# Substitutions in a nanobody designed against YoeB

The target is the endoribonuclease YoeB from Lactobacillales.

Target sequence: MSQWIIIPHKLVKRDDIPKLEQASLKEDFNEIVAILKENPYSRVRRMEKLNPKNREIYSMRINVQHRVVYTIDKKQKLVKIWSAWSHYEQRVPKK

Starting nanobody (VHH), numbered sequentially: EVQLVESGGGLVQAGESLRLSCAASGSDISRYMVGWYRQPPGKQREGVAAILRLDETMYAESVKGRFAISKANAKNTVYLQMNSLRPEDTAVYYCKVYDLFGDYWGQGTQVTVSS

Here is the predicted structure of the unmutated complex.
């Protein structure tokens, strides 16, 4: 089976990744990207479905402070990463 | 620059066990997520198992309970213990290190399981 395609939000690329690199957390972020390529439903890195559960928004922990927030498009086999530093609500579509 | 060398493959009968080794050089394996993949004859390469930097593990459903991934940081080596082997486990097995600038792959080791 082919890997999942990972698509980061533009602000993840512009803002979050540079902050992770400055904080020496880029390797943890890259590990999560590797996990998501293999199986975004993997129960590692304290994976959880965020409330409210019906929005189908998932997270994996980078550390105690930061997490990768993502959604899954099963039909297209895509994973969209909305946040990797903090504060994902302004980026995720409300409907 | 990480170099990876797999070993431990061979011809075995169904129900037997093998242990594959992936010896790394050029960098400390403890800093990386490491995975095992396999390519069965005529099929696409598929993920088998992975071990994360902090030792959490992931397995393909088809090998859960039969295969175990582990690492020995002191030997800079990752292992795949393969128990209760079946003919459908026949494949070239590859180890892979996940890196920011591109993955590093080994050359592969052949595992053949006869009935």
């Amino acid at each position: 089976m082919s890997q999942w395609i990972i698509i980061p939000h533009k602000l993840v690329k512009r803002d979050d990744i540079p902050k992770l690199e400055q904080a020496s957390l880029k390797e943890d972020f890259n590990e999560i990207v590797a996990i998501l390529k293999e199986n975004p439903y993997s129960r590692v890195r304290r994976m959880e479905k965020l409330n409210p559960k019906n929005r189908e928004i998932y997270s994996m922990r980078i550390n105690v402070q930061h997490r990768v927030v993502y959604t899954i498009d099963k039909k297209q086999k895509l994973v969209k990463i909305w946040s990797a530093w903090s504060h994902y609500e302004q980026r995720v579509p409300k409907k | 620059e990480v170099q990876l060398v797999e070993s431990g493959g061979g011809l075995v009968q169904a129900g037997e066990s093998l242990r594959l080794s992936c010896a790394a050089s050029g960098s400390d394996i403890s800093r990386y997520m490491v995975g095992w993949y396999r390519q069965p004859p005529g099929k696409q390469r598929e993920g088998v198992a992975a071990i994360l930097r902090l030792d959490e593990t992931m397995y393909a459903e088809s090998v859960k309970g039969r295969f175990a991934i582990s690492k020995a940081n002191a030997k800079n080596t990752v292992y795949l213990q393969m128990n209760s082997l079946r003919p459908e486990d026949t494949a070239v097995y590859y180890c892979k290190v996940y890196d920011l600038f591109g993955d590093y792959w080994g050359q592969g080791t052949q595992v053949t399981v006869s009935s």

All structures and binding changes described here are computed predictions, not measurements.

## Round 1: E56D + T57Y + Y98I

The predicted interface after E56D + T57Y + Y98I is far less stable than the starting one. In the starting binder, Y98 in CDR3 lies against target A34 and hydrogen-bonds to target E38, while E56 in CDR2 bonds to the backbone of target R45. Isoleucine lacks the hydroxyl and aspartate has a shorter reach, so both bonds may suffer, although the variant cannot be placed reliably on the target.

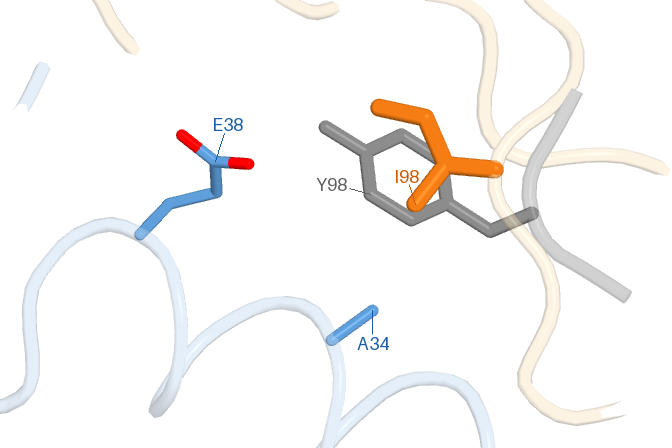
Y98I near target A34 and E38, with the old side chain gray, the new one orange and target residues blue. Each close-up shows one of several predicted models, with close polar atoms joined by dashes; some don't hold up in repeat predictions, and the text doesn't count them.

## Round 2: L52G + R53K + M58Y

With L52G + R53K + M58Y introduced, predicted affinity falls sharply. In the starting CDR2, L52 and M58 cover target I35 and V44, and R53 forms salt bridges with target E27 and D28. The variant has no dependable binding mode, perhaps because glycine removes nonpolar surface and lysine spans neighboring carboxylates less readily than arginine.

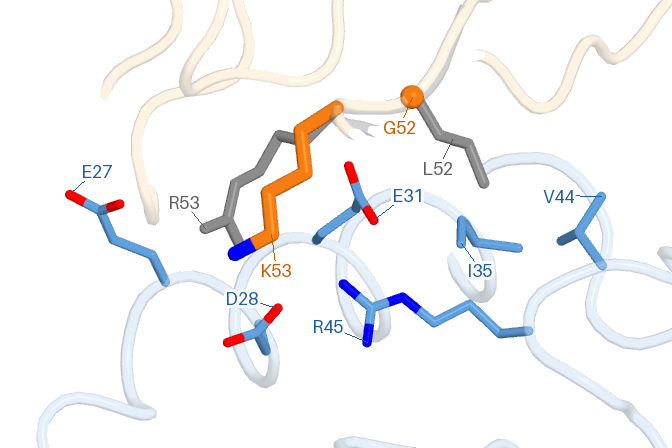
L52G + R53K on the earlier pose, with target E27, D28, E31, I35 and V44.

## Round 3: L52A + R53M + L100V

Per the model, L52A + R53M + L100V severely impairs recognition of the target. Methionine cannot replace the salt bridges of binder R53, and smaller side chains replace the leucines that met target I35 and K26. No clear pose emerges, so the lost charge is only a plausible cause.

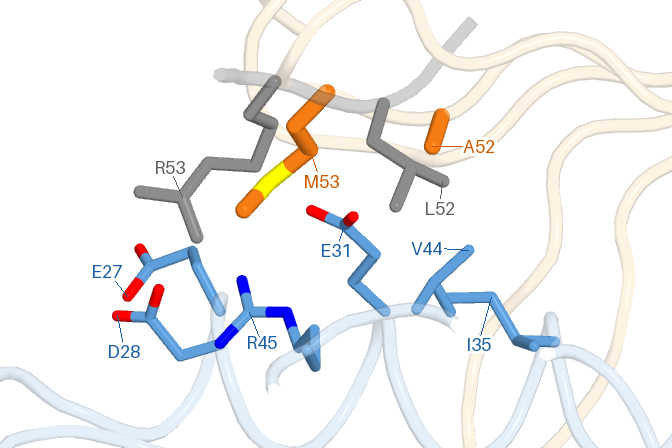
L52A + R53M beside target E27, D28, E31, I35 and V44.

## Round 4: L52Q + L100T

Predicted binding with L52Q + L100T improves, making this the best design so far. Binder Q52 keeps contact with target E31 and I35 but leaves V44. Binder position 100 moves from target K26 to F29, hydrogen-bonds to target N30 and makes a backbone hydrogen bond with target K37.

Elsewhere, binder R53 gains a salt bridge with target E31 and binder F101 reaches target I6, while binder M33 loses some packing. The gain may reflect this wider resettling, and neither substitution can be credited alone.

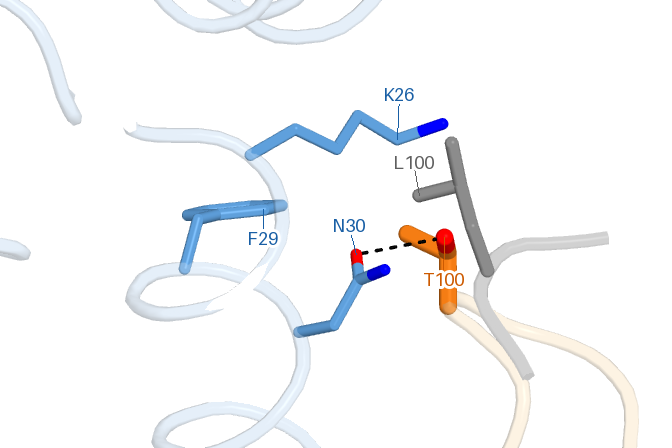
L100T with target K26, F29 and N30, the old binder overlaid on the new pose.

## Round 5: Y59M + K96H

When Y59M + K96H is introduced, the modeled complex is weaker than that of round 4. Binder Y59 only grazes target M1, and methionine makes no lasting contact. Binder K96 brushes target Q3 and E38, whereas histidine brushes only Q3. Losing a positive charge near that glutamate may matter, but such faint contacts explain little.

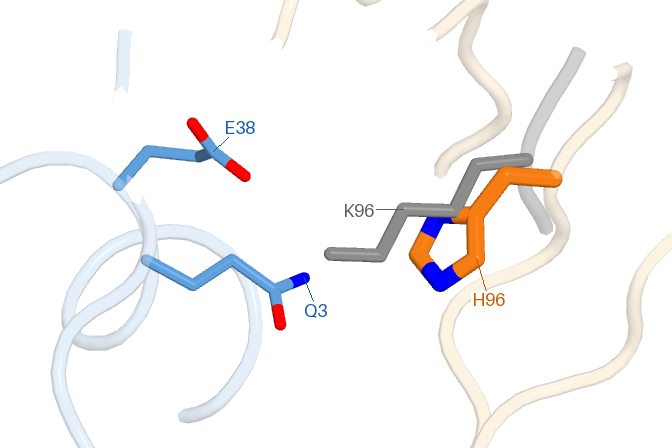
K96H near target Q3 and E38.

## Round 6: A50Y + Y59V + T100L

Modeling suggests that the binder gains affinity upon A50Y + Y59V + T100L, and all three are carried forward. Binder A50 hardly reached the target, whereas the larger tyrosine rests against target E38. The restored binder L100 lies against target F29 and N30, with backbone hydrogen bonds to target N30 and K37, so the threonine hydroxyl appears dispensable. Binder V59 makes no stable contact. Added packing plausibly outweighs the loss of a backbone bond between binder D99 and target K37.

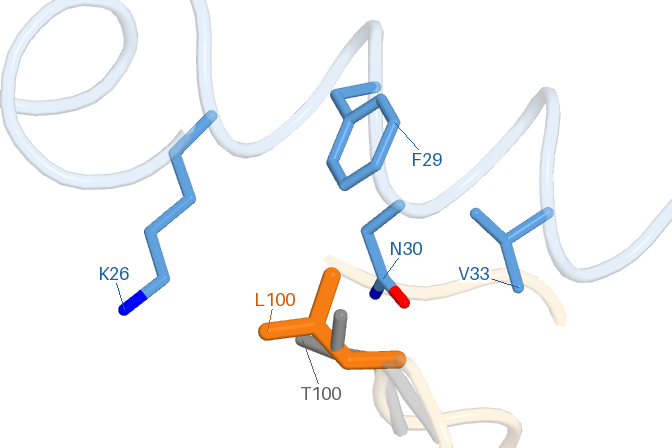
T100L among target K26, F29, N30 and V33.

## Round 7: R31K + Q52L + G102D

The interface after R31K + Q52L + G102D is predicted to be less stable than that of round 6. Binder K31 in CDR1 still touches target E27 but lacks the salt bridge that arginine made. Binder L52 meets target E31 as glutamine did, and binder D102 forms no salt bridge with nearby target K37. The lost ion pair is the most visible candidate cause.

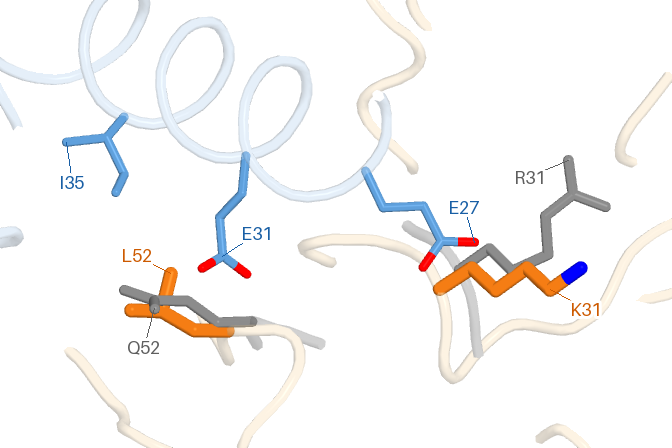
R31K + Q52L with target E27, E31 and I35.

## Round 8: L54S + E56T + D99Y

With L54S + E56T + D99Y introduced, computed affinity rises, and this becomes the best design so far. Binder positions 54 and 56 have no persistent target contact before or after. Binder Y99 only skims target K26, N30 and K37, although its neighbor L100 gains packing against that same K26. Removing two acidic side chains might also suit the acidic target helix, but the contacts do not clearly explain the gain.

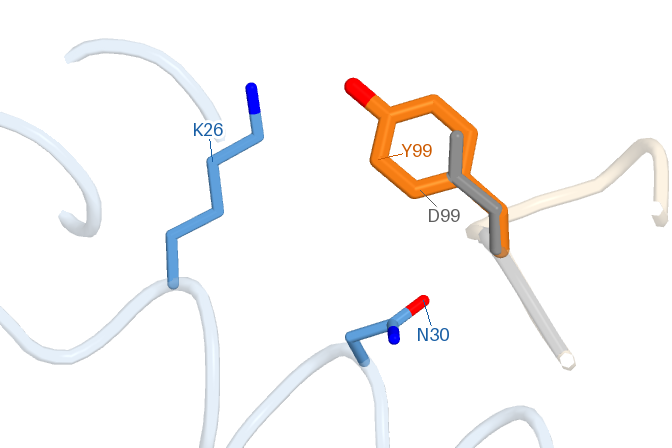
D99Y near target K26 and N30.

## Round 9: Y32F + R53Y + L100S

Per the model, Y32F + R53Y + L100S greatly impairs recognition relative to round 8, leaving no reliable pose. Binder Y32 was peripheral, but binder R53 paired with target E27, D28 and E31, and binder L100 covered target K26, F29 and N30. A neutral tyrosine and a small polar serine probably weaken both patches at once.

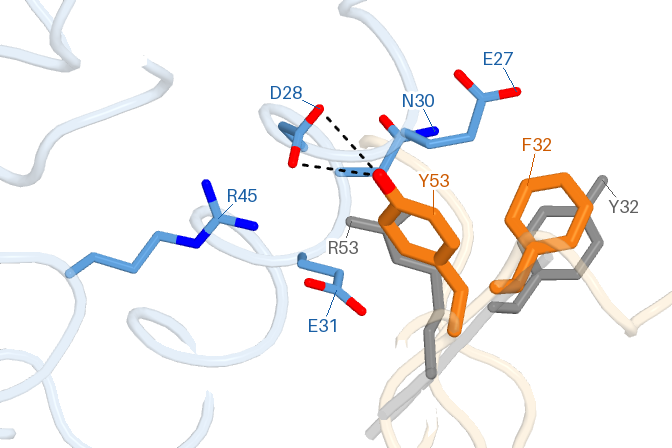
Y32F + R53Y with target E27, D28, N30 and E31.

## Round 10: F101V + G102S

Predicted binding with F101V + G102S worsens. Binder F101 in CDR3 sits in a hydrophobic cluster of target I6, P8, I17, F29 and V33. Valine retains only P8, and its new backbone hydrogen bond with target K37 apparently does not compensate. Binder position 102 remains marginal as serine.

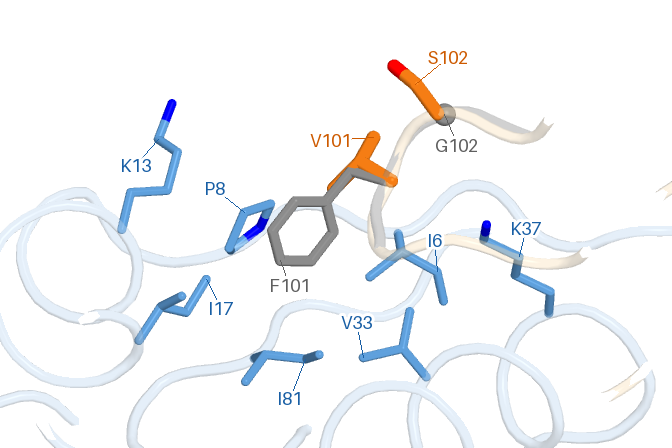
F101V + G102S with target I6, P8, I17, V33 and K37.

## Round 11: Q52L + F101L

When Q52L + F101L is introduced, the modeled complex is much weaker. Binder L52 adds contact with target I35 and V44, but binder L101 has no lasting hold on the hydrophobic cluster. The links from binder G47, R53 and K96 to target M1, E31 and Q3 also weaken, each losing a hydrogen bond or salt bridge. Hydrophobicity alone seems insufficient at position 101, where the ring's size and flat shape may matter.

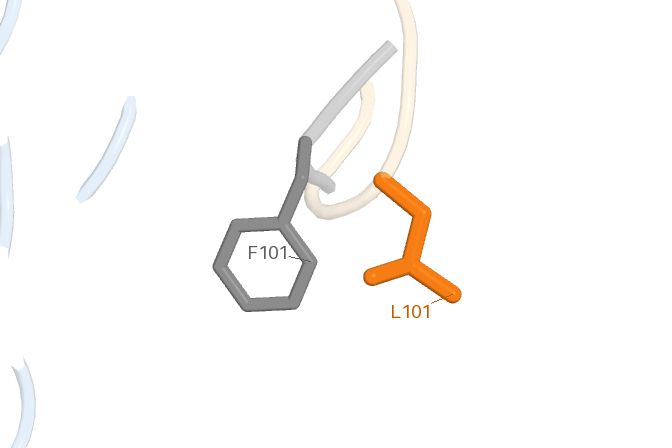
F101L with the old binder overlaid on the new pose and no target residue close enough to draw.

## Round 12: Y99T + F101S + G102A

Modeling suggests that the binder loses considerable affinity upon Y99T + F101S + G102A. Binder positions 99 and 102 had little contact to lose, whereas the small, polar S101 gives up the whole hydrophobic cluster. The polar bonds lost in round 11 disappear again. New contacts, including a hydrogen bond from binder Y50 to target E38, apparently cannot make up the difference.

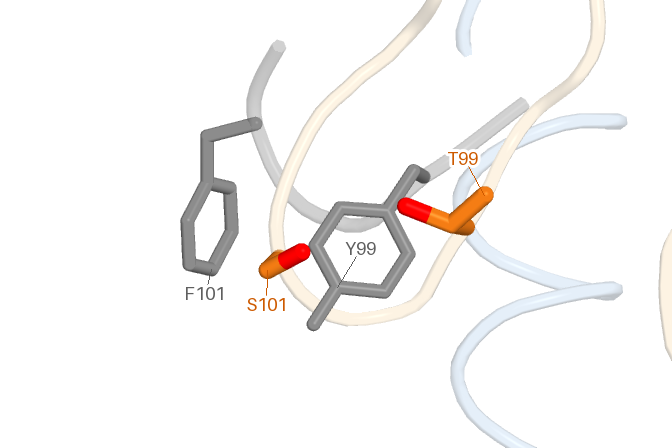
Y99T + F101S with the old binder overlaid on the new pose and no target residue within drawing range.

## Round 13: R31K + Y99G + F101L

The predicted interface after R31K + Y99G + F101L is far less stable. Binder K31 again lacks the salt bridge with target E27, and binder L101 again fails to engage. Binder L100 also loses target K26 and its backbone bond with target K37. Glycine may loosen CDR3, but its effect cannot be separated from the others.

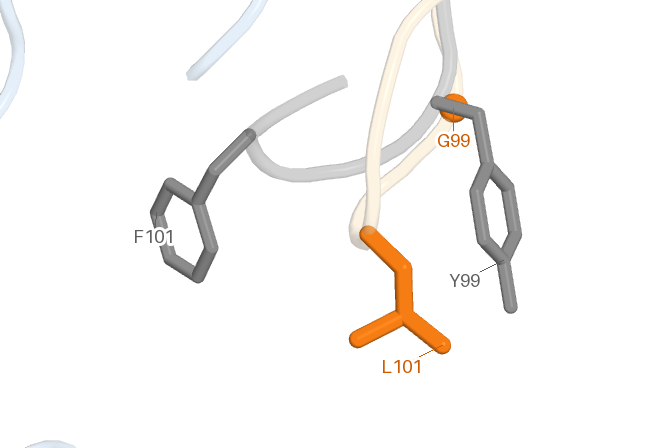
Y99G + F101L with the old binder overlaid on the new pose and no target residue near enough to show.

## Round 14: L100I + G102N

With L100I + G102N introduced, predicted affinity falls. Binder I100 preserves the backbone hydrogen bonds and the packing against target F29 and N30, but no longer reaches target K26. Binder N102 loses glycine's faint contact with target K37. Isoleucine branches closer to the backbone than leucine and may fit this surface less well.

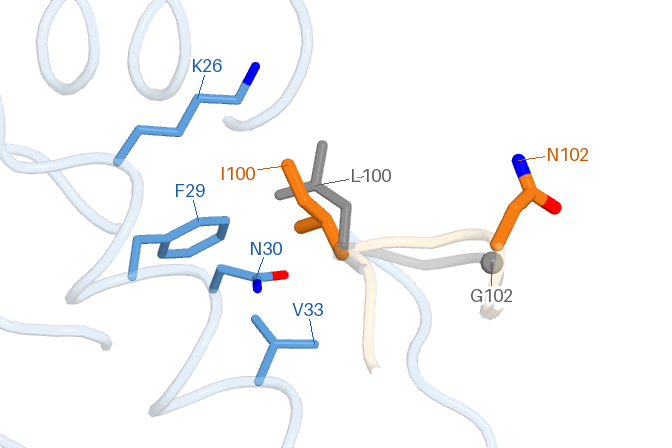
L100I + G102N with target K26, F29, N30 and V33.

## Round 15: Q52L + R53P + Y98W

Per the model, Q52L + R53P + Y98W strongly impairs recognition of the target. Proline removes the charge of binder R53 and constrains the CDR2 backbone. Tryptophan is bulkier than binder Y98 and lacks its hydroxyl, the likely partner of target E38. With no trustworthy pose, either explanation remains an inference.

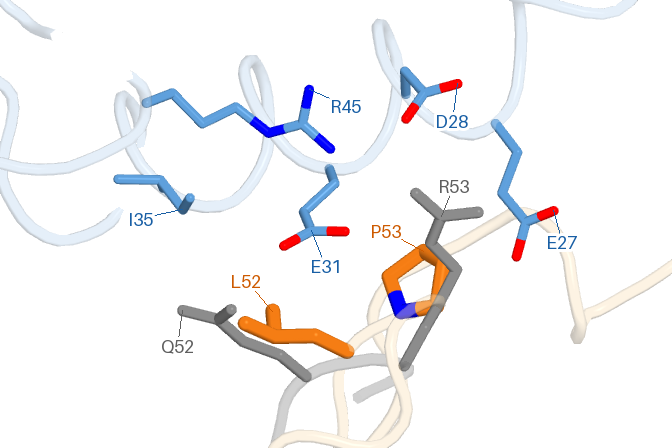
Q52L + R53P beside target E27, D28, E31 and I35.

## Round 16: Y50F + Y98S + D103Y

Predicted binding with Y50F + Y98S + D103Y worsens greatly, and the binder's placement becomes uncertain. Binder D103 had a salt bridge with target K37 and a hydrogen bond to target Q3, and tyrosine cannot supply that charge. Serine is probably too short to cover target A34 and E38 as binder Y98 did. Y50F keeps the ring that met target E38 and is chemically the mildest change.

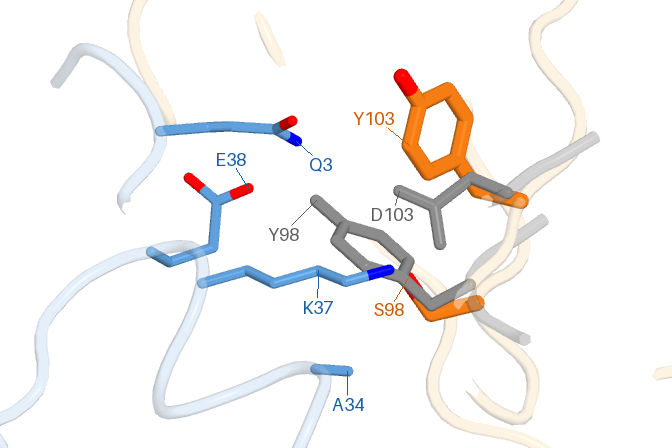
Y98S + D103Y with target Q3, A34, K37 and E38.

## Final design

The best design overall comes from round 8 and is predicted to bind far better than the starting nanobody. It carries A50Y + L52Q + L54S + E56T + Y59V + D99Y, with position 100 back at leucine.

Final sequence: EVQLVESGGGLVQAGESLRLSCAASGSDISRYMVGWYRQPPGKQREGVAYIQRSDTTMVAESVKGRFAISKANAKNTVYLQMNSLRPEDTAVYYCKVYYLFGDYWGQGTQVTVSS

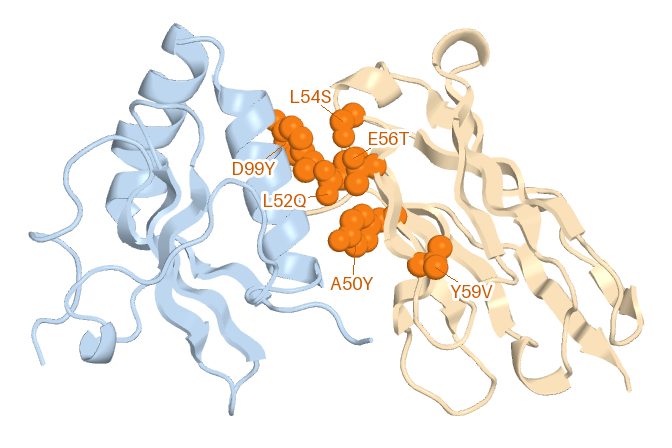
The final complex, with the target pale blue, the binder pale orange and side chains that differ from the start as orange spheres.

## What the target favors

The predictions favor arginines at binder positions 31 and 53, the first facing target E27 and the second spanning target E27, D28 and E31. In CDR3, they favor phenylalanine at 101 for the target's hydrophobic cluster, leucine at 100 along target K26, F29 and N30, and tyrosine at 98 over target A34 and E38. Binder Y37 and Y50 also meet target E38, binder Q52 meets target E31, and binder K96 and D103 supply polar links to target Q3 and, for D103, K37.

Because substitutions always come in groups, each positional preference is an inference. With that caveat, the predictions argue against replacing binder R53 or Y98, since every such variant lacks a reliable pose. They also disfavor smaller, nonaromatic side chains at binder position 101 and, less firmly, lysine at 31, isoleucine at 100 and replacements for G102.